# Mutating a nanobody against a Nepenthes GAT domain protein

The starting design is a nanobody that sits against a largely helical stretch near the C-terminus of its target, a GAT domain-containing protein from Nepenthes gracilis. CDR2 supplies much of the contact, joined by CDR1, CDR3 and the framework.

Target sequence: MQASVGMPINALRRLDETTASEVESSSIESMRNVMDLLANMLQAIDPKNHMAVKDKVIVDLIDRCRANQTKLMQMLTTTVDEGLLALGLELNDALQCALDKHDAIRFVLSVGHAWML

Starting nanobody: QVQLQESGGGSVQAGGSLTLSCAASGYVSRIKIMGWFRQAPGKENEGVAAITIRTGAATYADSVKGRFTISRDNAKDTVYLRMNSLKPEDTAIYYCASLVSSELTGIIEIYWGQGTQVTVSS

Predicted structure:
Amino acid sequence: MQASVGMPINALRRLDETTASEVESSSIESMRNVMDLLANMLQAIDPKNHMAVKDKVIVDLIDRCRANQTKLMQMLTTTVDEGLLALGLELNDALQCALDKHDAIRFVLSVGHAWML
Amino acid sequence: QVQLQESGGGSVQAGGSLTLSCAASGYVSRIKIMGWFRQAPGKENEGVAAITIRTGAATYADSVKGRFTISRDNAKDTVYLRMNSLKPEDTAIYYCASLVSSELTGIIEIYWGQGTQVTVSS
Repeated sequence: MQASVGMPINALRRLDETTASEVESSSIESMRNVMDLLANMLQAIDPKNHMAVKDKVIVDLIDRCRANQTKLMQMLTTTVDEGLLALGLELNDALQCALDKHDAIRFVLSVGHAWML
Repeated sequence: QVQLQESGGGSVQAGGSLTLSCAASGYVSRIKIMGWFRQAPGKENEGVAAITIRTGAATYADSVKGRFTISRDNAKDTVYLRMNSLKPEDTAIYYCASLVSSELTGIIEIYWGQGTQVTVSS
């Protein structure tokens, strides 16, 4: 670990904390934009299009949202800003709701064979 | 194992209403999604509605949107299908289904009820 020469340790610590908070805020905003796009596309699904949930854009957004949820939860374990923690937890709830909506649509649209058990 | 018991089927005049119930028992904590499917004589199975257990997110087949509502009672491990403005075309056997997932293996299983008859006369 190398510290910058000529800068007091307290100033370096404050800069590091501010930079981390700005990165976390930017990441949350980016993740929310991806989730919002997915949610809008799920609301706009044409029910006559049985292939809608297999659309490559929707599949890509689902994959990105699942990956983002993992990254978000990892980030929140080290987040010290109470405001960012609250925003992140709210985003996690919204992510789960969007992903659940996709799963419900897939369940209904799957041509389930009537299996006798 | 998960067991599903449907109830609430019957006969009703066109324009009428019925509410179906599906009570889940057994390892209910493993249920992720519950939903309704139907099969009319000579027709293929059709998905009707589904609801996610954790968040309550719901979806509907186009043919029933605005007329049917799916809901869940967490305390009773029961889902309901409220069917309004019924049409003769809604006549079918309605089956409750549950999607169950093992967290350890990721294996997905679907459990089905025995079905309940809904008959809508003109």

All structures and binding effects here come from computation, and none has been measured. Residues are numbered sequentially along each chain, without an antibody numbering scheme. Each step mutates the template, meaning the best design so far, and is compared with it.

## Step 1: Arg54Lys

Arg54, in the nanobody's CDR2, rests against the target's Gln96. With lysine there, predicted binding is essentially unchanged, and the template stays. Lys54 keeps the positive charge but finds no steady partner, which suggests that the Gln96 contact contributes little.

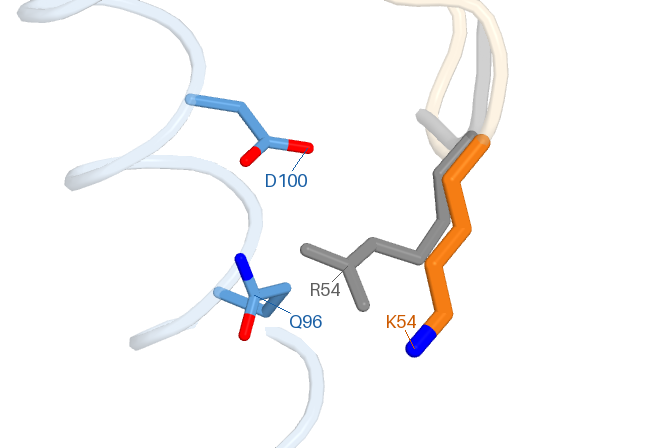
Arg54Lys near Gln96 and Asp100, with the old side chain gray, the new one orange and target residues blue. In every panel, a dashed line is a polar contact in that particular model; a bond that most other predictions lack is treated as absent in the text.

## Step 2: Ile33Tyr and Ala57Lys

Ile33 in CDR1 touches the target's Asp103 and Phe107, while Ala57 in CDR2 lies against its Asp100 and Lys101. Together, these mutations reduce predicted binding and are dropped. The variant has no reliable modelled placement. Tyrosine may be too bulky, or lysine may be repelled by Lys101, but the pair cannot separate these explanations.

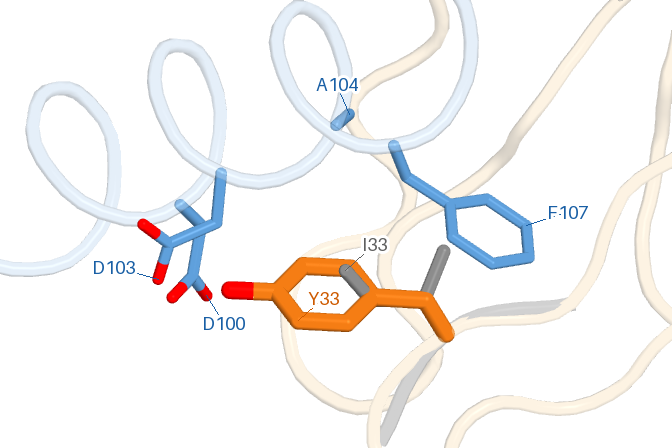
Ile33Tyr laid onto the template's pose, with the target's Asp100, Asp103, Ala104 and Phe107.

## Step 3: Ser101Arg

The nanobody's Ser101, in CDR3, has no consistent contact with the target. Predicted binding is reduced by arginine, so serine stays. How the variant docks is uncertain, and the contacts do not explain the loss.

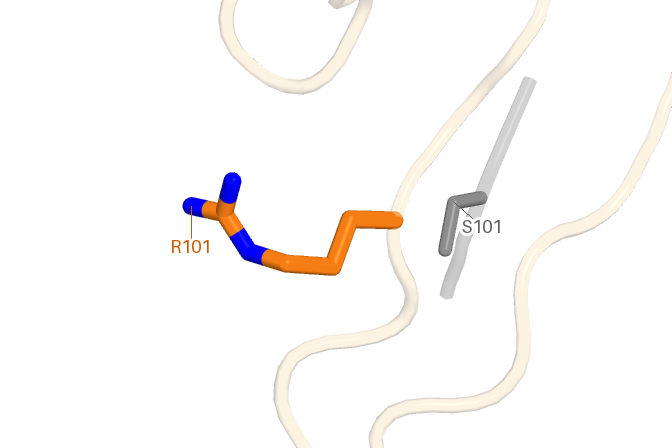
Ser101Arg, with no target residue close enough to be drawn.

## Step 4: Ala57Arg

Ala57, beside the target's Asp100 and Lys101, now changes alone. The result is reduced predicted binding, and the template is retained. No convincing pose emerges. Arginine could in principle pair with Asp100, but a long, positive side chain probably fits poorly so close to Lys101.

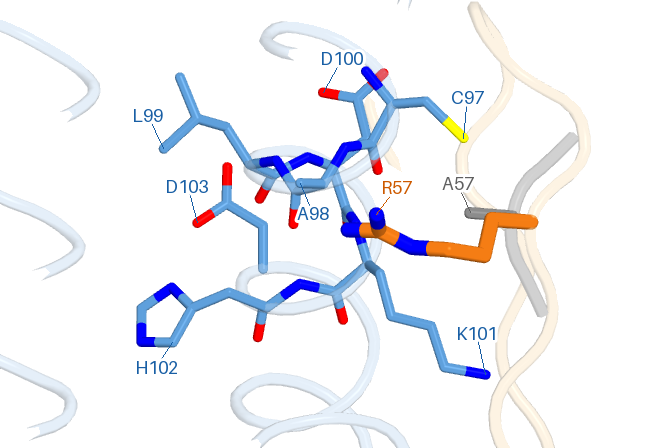
Ala57Arg laid onto the template's pose, with target residues Cys97 through Asp103.

## Step 5: Leu99Val

Leu99 in CDR3 leans on the target's Phe107. Valine reduces predicted binding and is not kept. The docking becomes uncertain, perhaps because valine, still hydrophobic but shorter, cannot reach the aromatic ring as well.

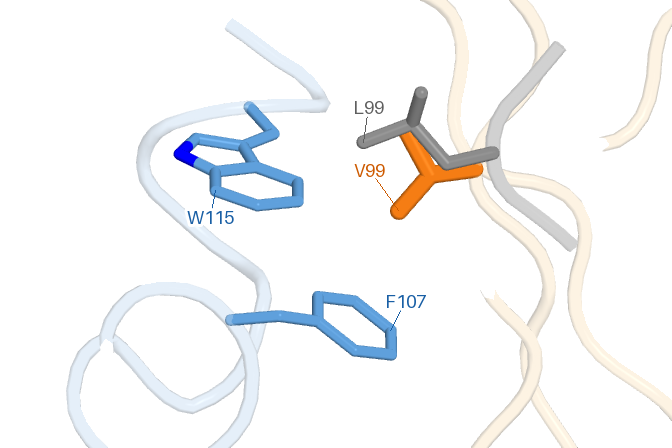
Leu99Val with the target's Phe107 and Trp115.

## Step 6: Ile33Ala

Ile33 bridges the target's Asp103 and Phe107. When alanine replaces it, predicted binding is reduced, so isoleucine remains. The model cannot place this variant with confidence. Trimming the side chain to a methyl group likely removes useful hydrophobic cover from Phe107.

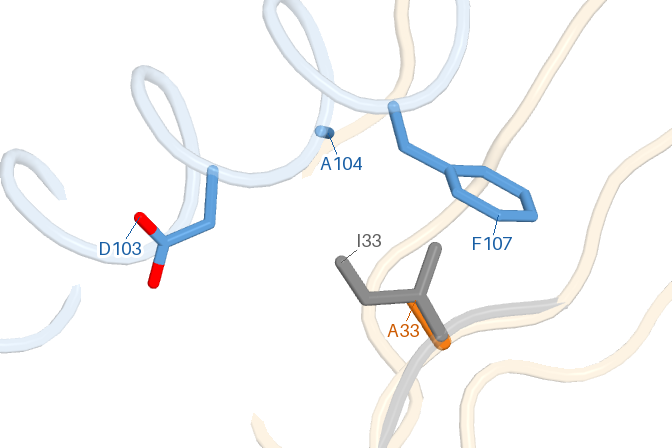
Ile33Ala laid onto the template's pose, with the target's Asp103, Ala104 and Phe107.

## Step 7: Gly35Asp and Thr55Asn

Gly35 in CDR1 only grazes the target's Phe107, while Thr55 in CDR2 touches its Asp100 and hydrogen-bonds to it. Predicted binding is sharply reduced, and both mutations are discarded. With no dependable pose, the cause is open: aspartate may bury a charge beside the ring, or asparagine may spoil the hydrogen bond.

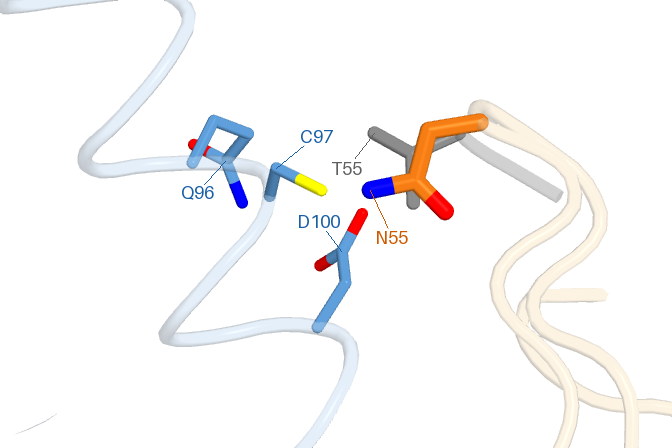
Thr55Asn laid onto the template's pose, with the target's Gln96, Cys97 and Asp100.

## Step 8: Ala97Leu

The nanobody's Ala97, at the base of CDR3, brushes the target's Phe107. Leucine leaves predicted binding about the same and is not adopted. The nanobody takes a different pose, with Leu97 lightly touching the target's Ala104 and Val108. The extra bulk seems to be accommodated by repositioning, for no net gain.

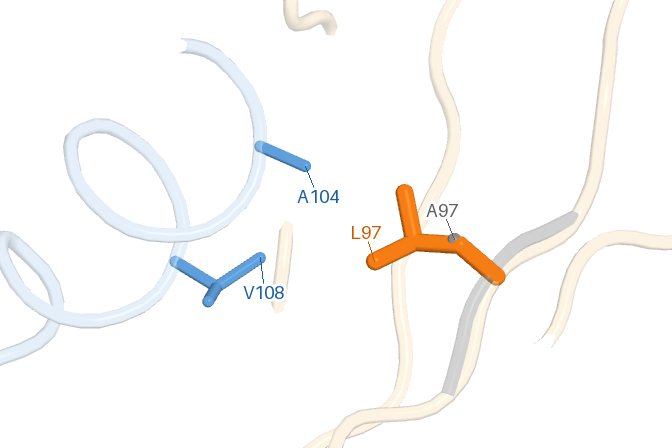
Ala97Leu near the target's Ala104 and Val108, with the old nanobody laid onto the new pose.

## Step 9: Ala57Ile

Ala57 offers just a methyl group to the target's Asp100 and Lys101. With isoleucine, predicted binding is greatly improved, and this variant becomes the template. Ile57 keeps both contacts and also reaches the target's Cys97. Charged residues have nonpolar carbons along their stems, and a compact, branched side chain can plausibly nestle against them without arginine's length or charge.

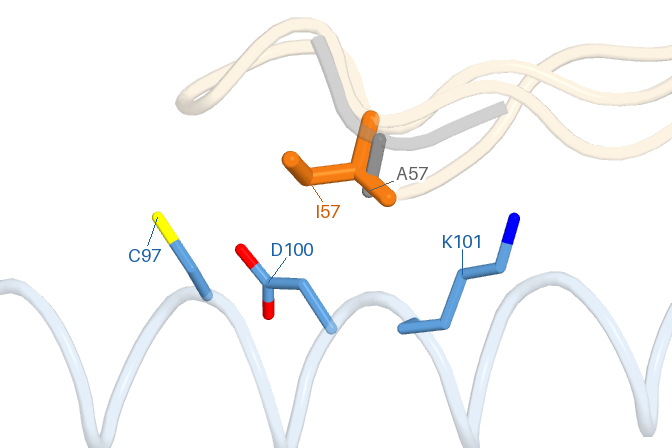
Ala57Ile with the target's Cys97, Asp100 and Lys101.

## Step 10: Ile110Thr

In the current template, Ile110 in CDR3 lies against the target's Phe107. Predicted binding is effectively unchanged by threonine, so the template holds. Thr110 touches the target's Trp115 instead, and framework Asn45 picks up its Met116. The contacts gained may simply offset the one lost.

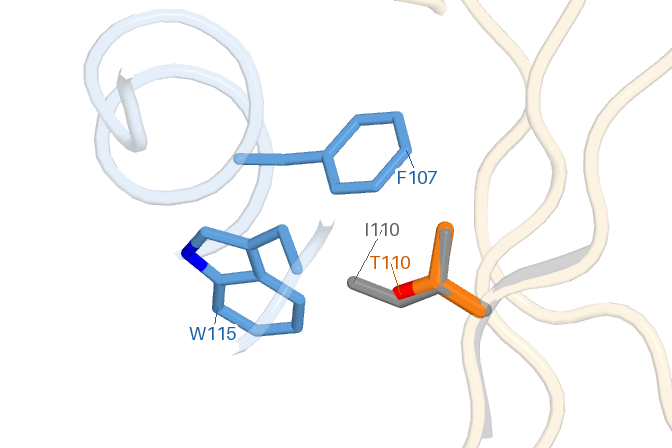
Ile110Thr with the target's Phe107 and Trp115.

## Step 11: Ile33Leu and Ala50Leu

Ile33 meets the target's Asp103 and Phe107, and Ala50 in CDR2 also touches that ring. The two leucines bring a large reduction in predicted binding and are rejected. No pose can be trusted. Ala50Leu adds bulk while Ile33Leu only changes shape, so crowding at position 50 is a reasonable but unproven suspect.

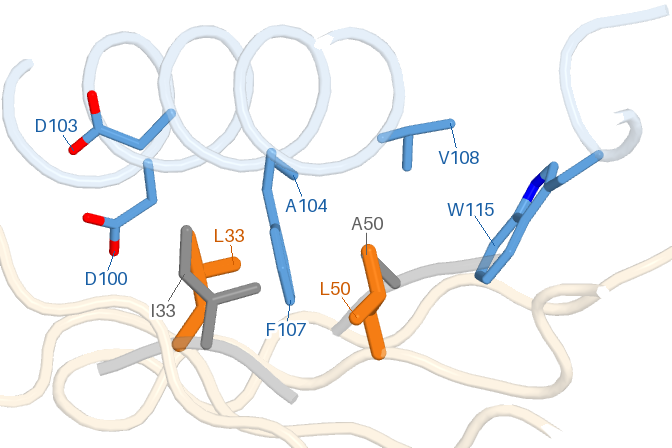
Ile33Leu and Ala50Leu with target residues including Asp103, Ala104, Phe107 and Val108.

## Step 12: Thr52Ala

Thr52 in CDR2 sits against the target's Asp100. Alanine improves predicted binding and is carried into the template. Ala52 still touches Asp100, while the nanobody's Thr55 gains the target's Gln96 and its Ala50 loses Phe107. A smaller side chain may let CDR2 settle more comfortably along the helix.

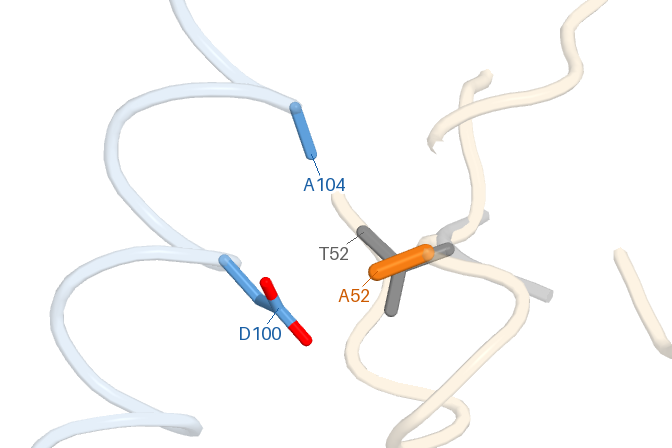
Thr52Ala with the target's Asp100 and Ala104.

## Step 13: Gly35Arg

Gly35 has only a glancing contact with the target's Phe107. Predicted binding is strongly reduced when arginine takes its place, and glycine stays. The variant lacks a credible docked position. Glycine's faint contact may conceal a real job, leaving room for the ring where a side chain would intrude.

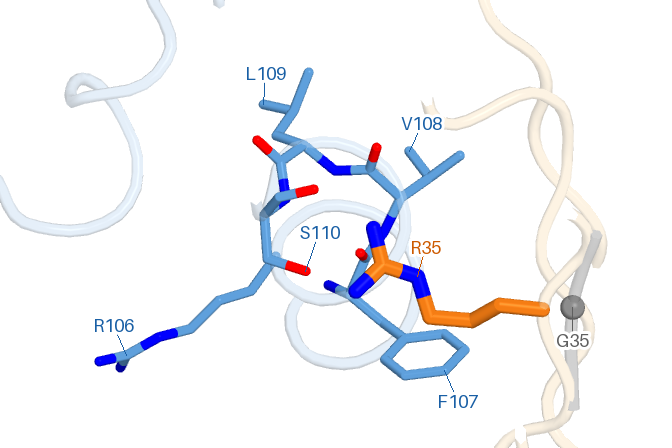
Gly35Arg laid onto the template's pose, with target residues Arg106 through Ser110.

## Step 14: Gly35Leu and Arg54Gln

Gly35 borders the target's Phe107, and in this template Arg54 both touches and hydrogen-bonds to its Gln96. This pair greatly reduces predicted binding and is set aside. The pose is again unresolved. Arg54Gln may contribute, but acidic, basic and hydrophobic replacements for Gly35 have all appeared in heavy losses, which points toward a lack of space.

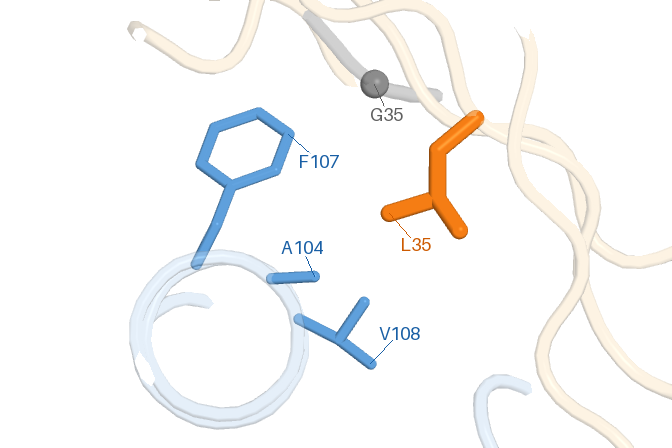
Gly35Leu with the target's Ala104, Phe107 and Val108.

## Step 15: Leu99Glu and Ile110Thr

Leu99 and Ile110 both rest on the target's Phe107. Predicted binding is improved, and both mutations join the template. Glu99 forms a salt bridge with the target's Arg106 while still touching Phe107, and Thr110 also contacts the ring. Unlike valine, glutamate can apparently lay its carbons along the ring and extend a charge beyond it. Ile110Thr alone was neutral in an earlier template, so the salt bridge is the likelier source of the gain, though Leu99Glu is not tested alone.

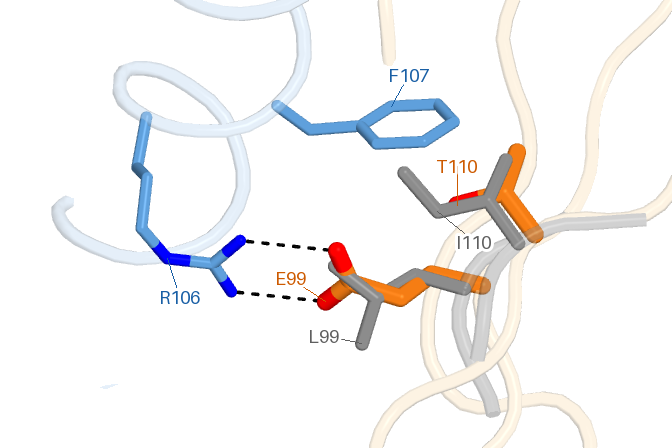
Leu99Glu and Ile110Thr with the target's Arg106 and Phe107.

## Step 16: Ile33Leu and Ile57Thr

Ile33 contacts the target's Asp103 and Phe107, and Ile57 spans its Cys97, Asp100 and Lys101. Predicted binding comes out roughly unchanged, and the template keeps both isoleucines. Leu33 adds the target's Ala104, Thr57 gives up Cys97, and the nanobody's Ala97 loses Phe107. Either the effects cancel or both swaps are tolerated, with threonine preserving isoleucine's branching near the backbone. The result also strengthens the suspicion against Ala50Leu in step 11.

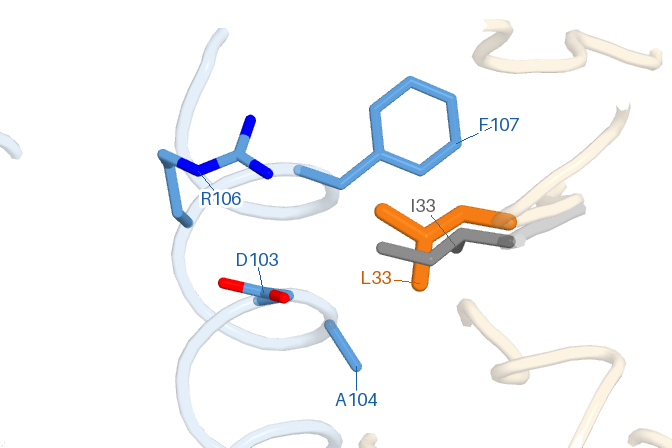
Ile33Leu with the target's Asp103, Ala104, Arg106 and Phe107.

## Step 17: Ala52Gln

Ala52 lies against the target's Asp100. With glutamine, predicted binding is markedly reduced, so alanine stays. Gln52 still touches Asp100, but Thr55 loses the target's Gln96 and Cys97, and Ala50 trades its Ala104 for Phe107. The nanobody's Tyr95 and Trp112 gain the target's Trp115, evidently without making up the difference. The longer side chain probably props CDR2 away from the helix, consistent with alanine's advantage over threonine.

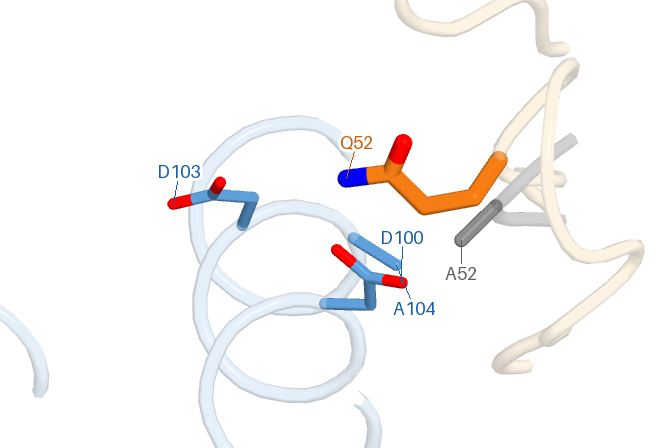
Ala52Gln with the target's Asp100, Asp103 and Ala104.

## Step 18: Ser98Tyr

Ser98 in CDR3 makes only faint contact with the target's Phe107. Tyrosine leaves predicted binding about level and is not carried forward. Tyr98 has no stable target contact, although the nanobody's Ala50 gains Phe107 and its Ile108 gains Arg106. An added aromatic ring seems to offer little without a surface to meet.

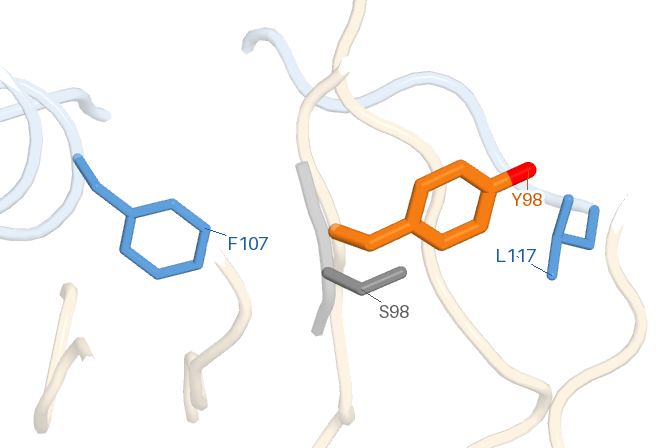
Ser98Tyr with the target's Phe107 and Leu117.

## The final design

The best design is the template from step 15, carrying Thr52Ala, Ala57Ile, Leu99Glu and Ile110Thr. Its predicted binding is greatly improved over the start, and its interface is modelled with confidence.

Final nanobody: QVQLQESGGGSVQAGGSLTLSCAASGYVSRIKIMGWFRQAPGKENEGVAAIAIRTGIATYADSVKGRFTISRDNAKDTVYLRMNSLKPEDTAIYYCASEVSSELTGIIETYWGQGTQVTVSS

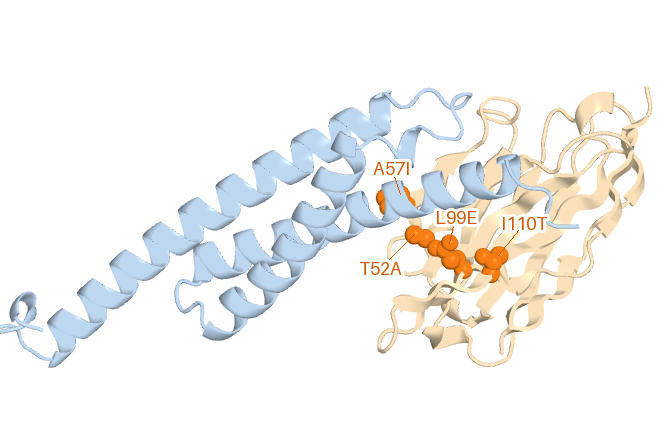
The whole final complex, with the target pale blue, the nanobody pale orange and the side chains that differ from the start as orange spheres.

## What this target wants from a binder

The predictions favor a close fit around the target's Phe107, which the nanobody surrounds with Ile33, Phe37, Ala97, Glu99 and Thr110. Position 33 does best with a medium aliphatic side chain, isoleucine or probably leucine. Position 99 appears to need reach, and glutamate there can also pair with the target's Arg106. Position 110 accepts isoleucine or threonine.

Along the target's Cys97, Asp100 and Lys101, the predictions favor a small residue at nanobody position 52 and a compact, branched one at 57, where isoleucine gives the clearest gain. The final model also retains hydrogen bonds from Thr55 to Asp100 and from the Ala58 backbone to Lys101, and Thr59 lies against the target's Ala104, Ile105 and Val108. None of these three nanobody residues is tested alone.

The predictions argue against replacing Gly35, enlarging position 52 or, less certainly, 50, placing arginine at 57 or 101, and shrinking 33 or 99. Extra bulk at 97 or 98 brings no expected benefit. Added contacts alone are a poor guide: the favored side chains appear to fill the available room while letting CDR2 stay close to the helix.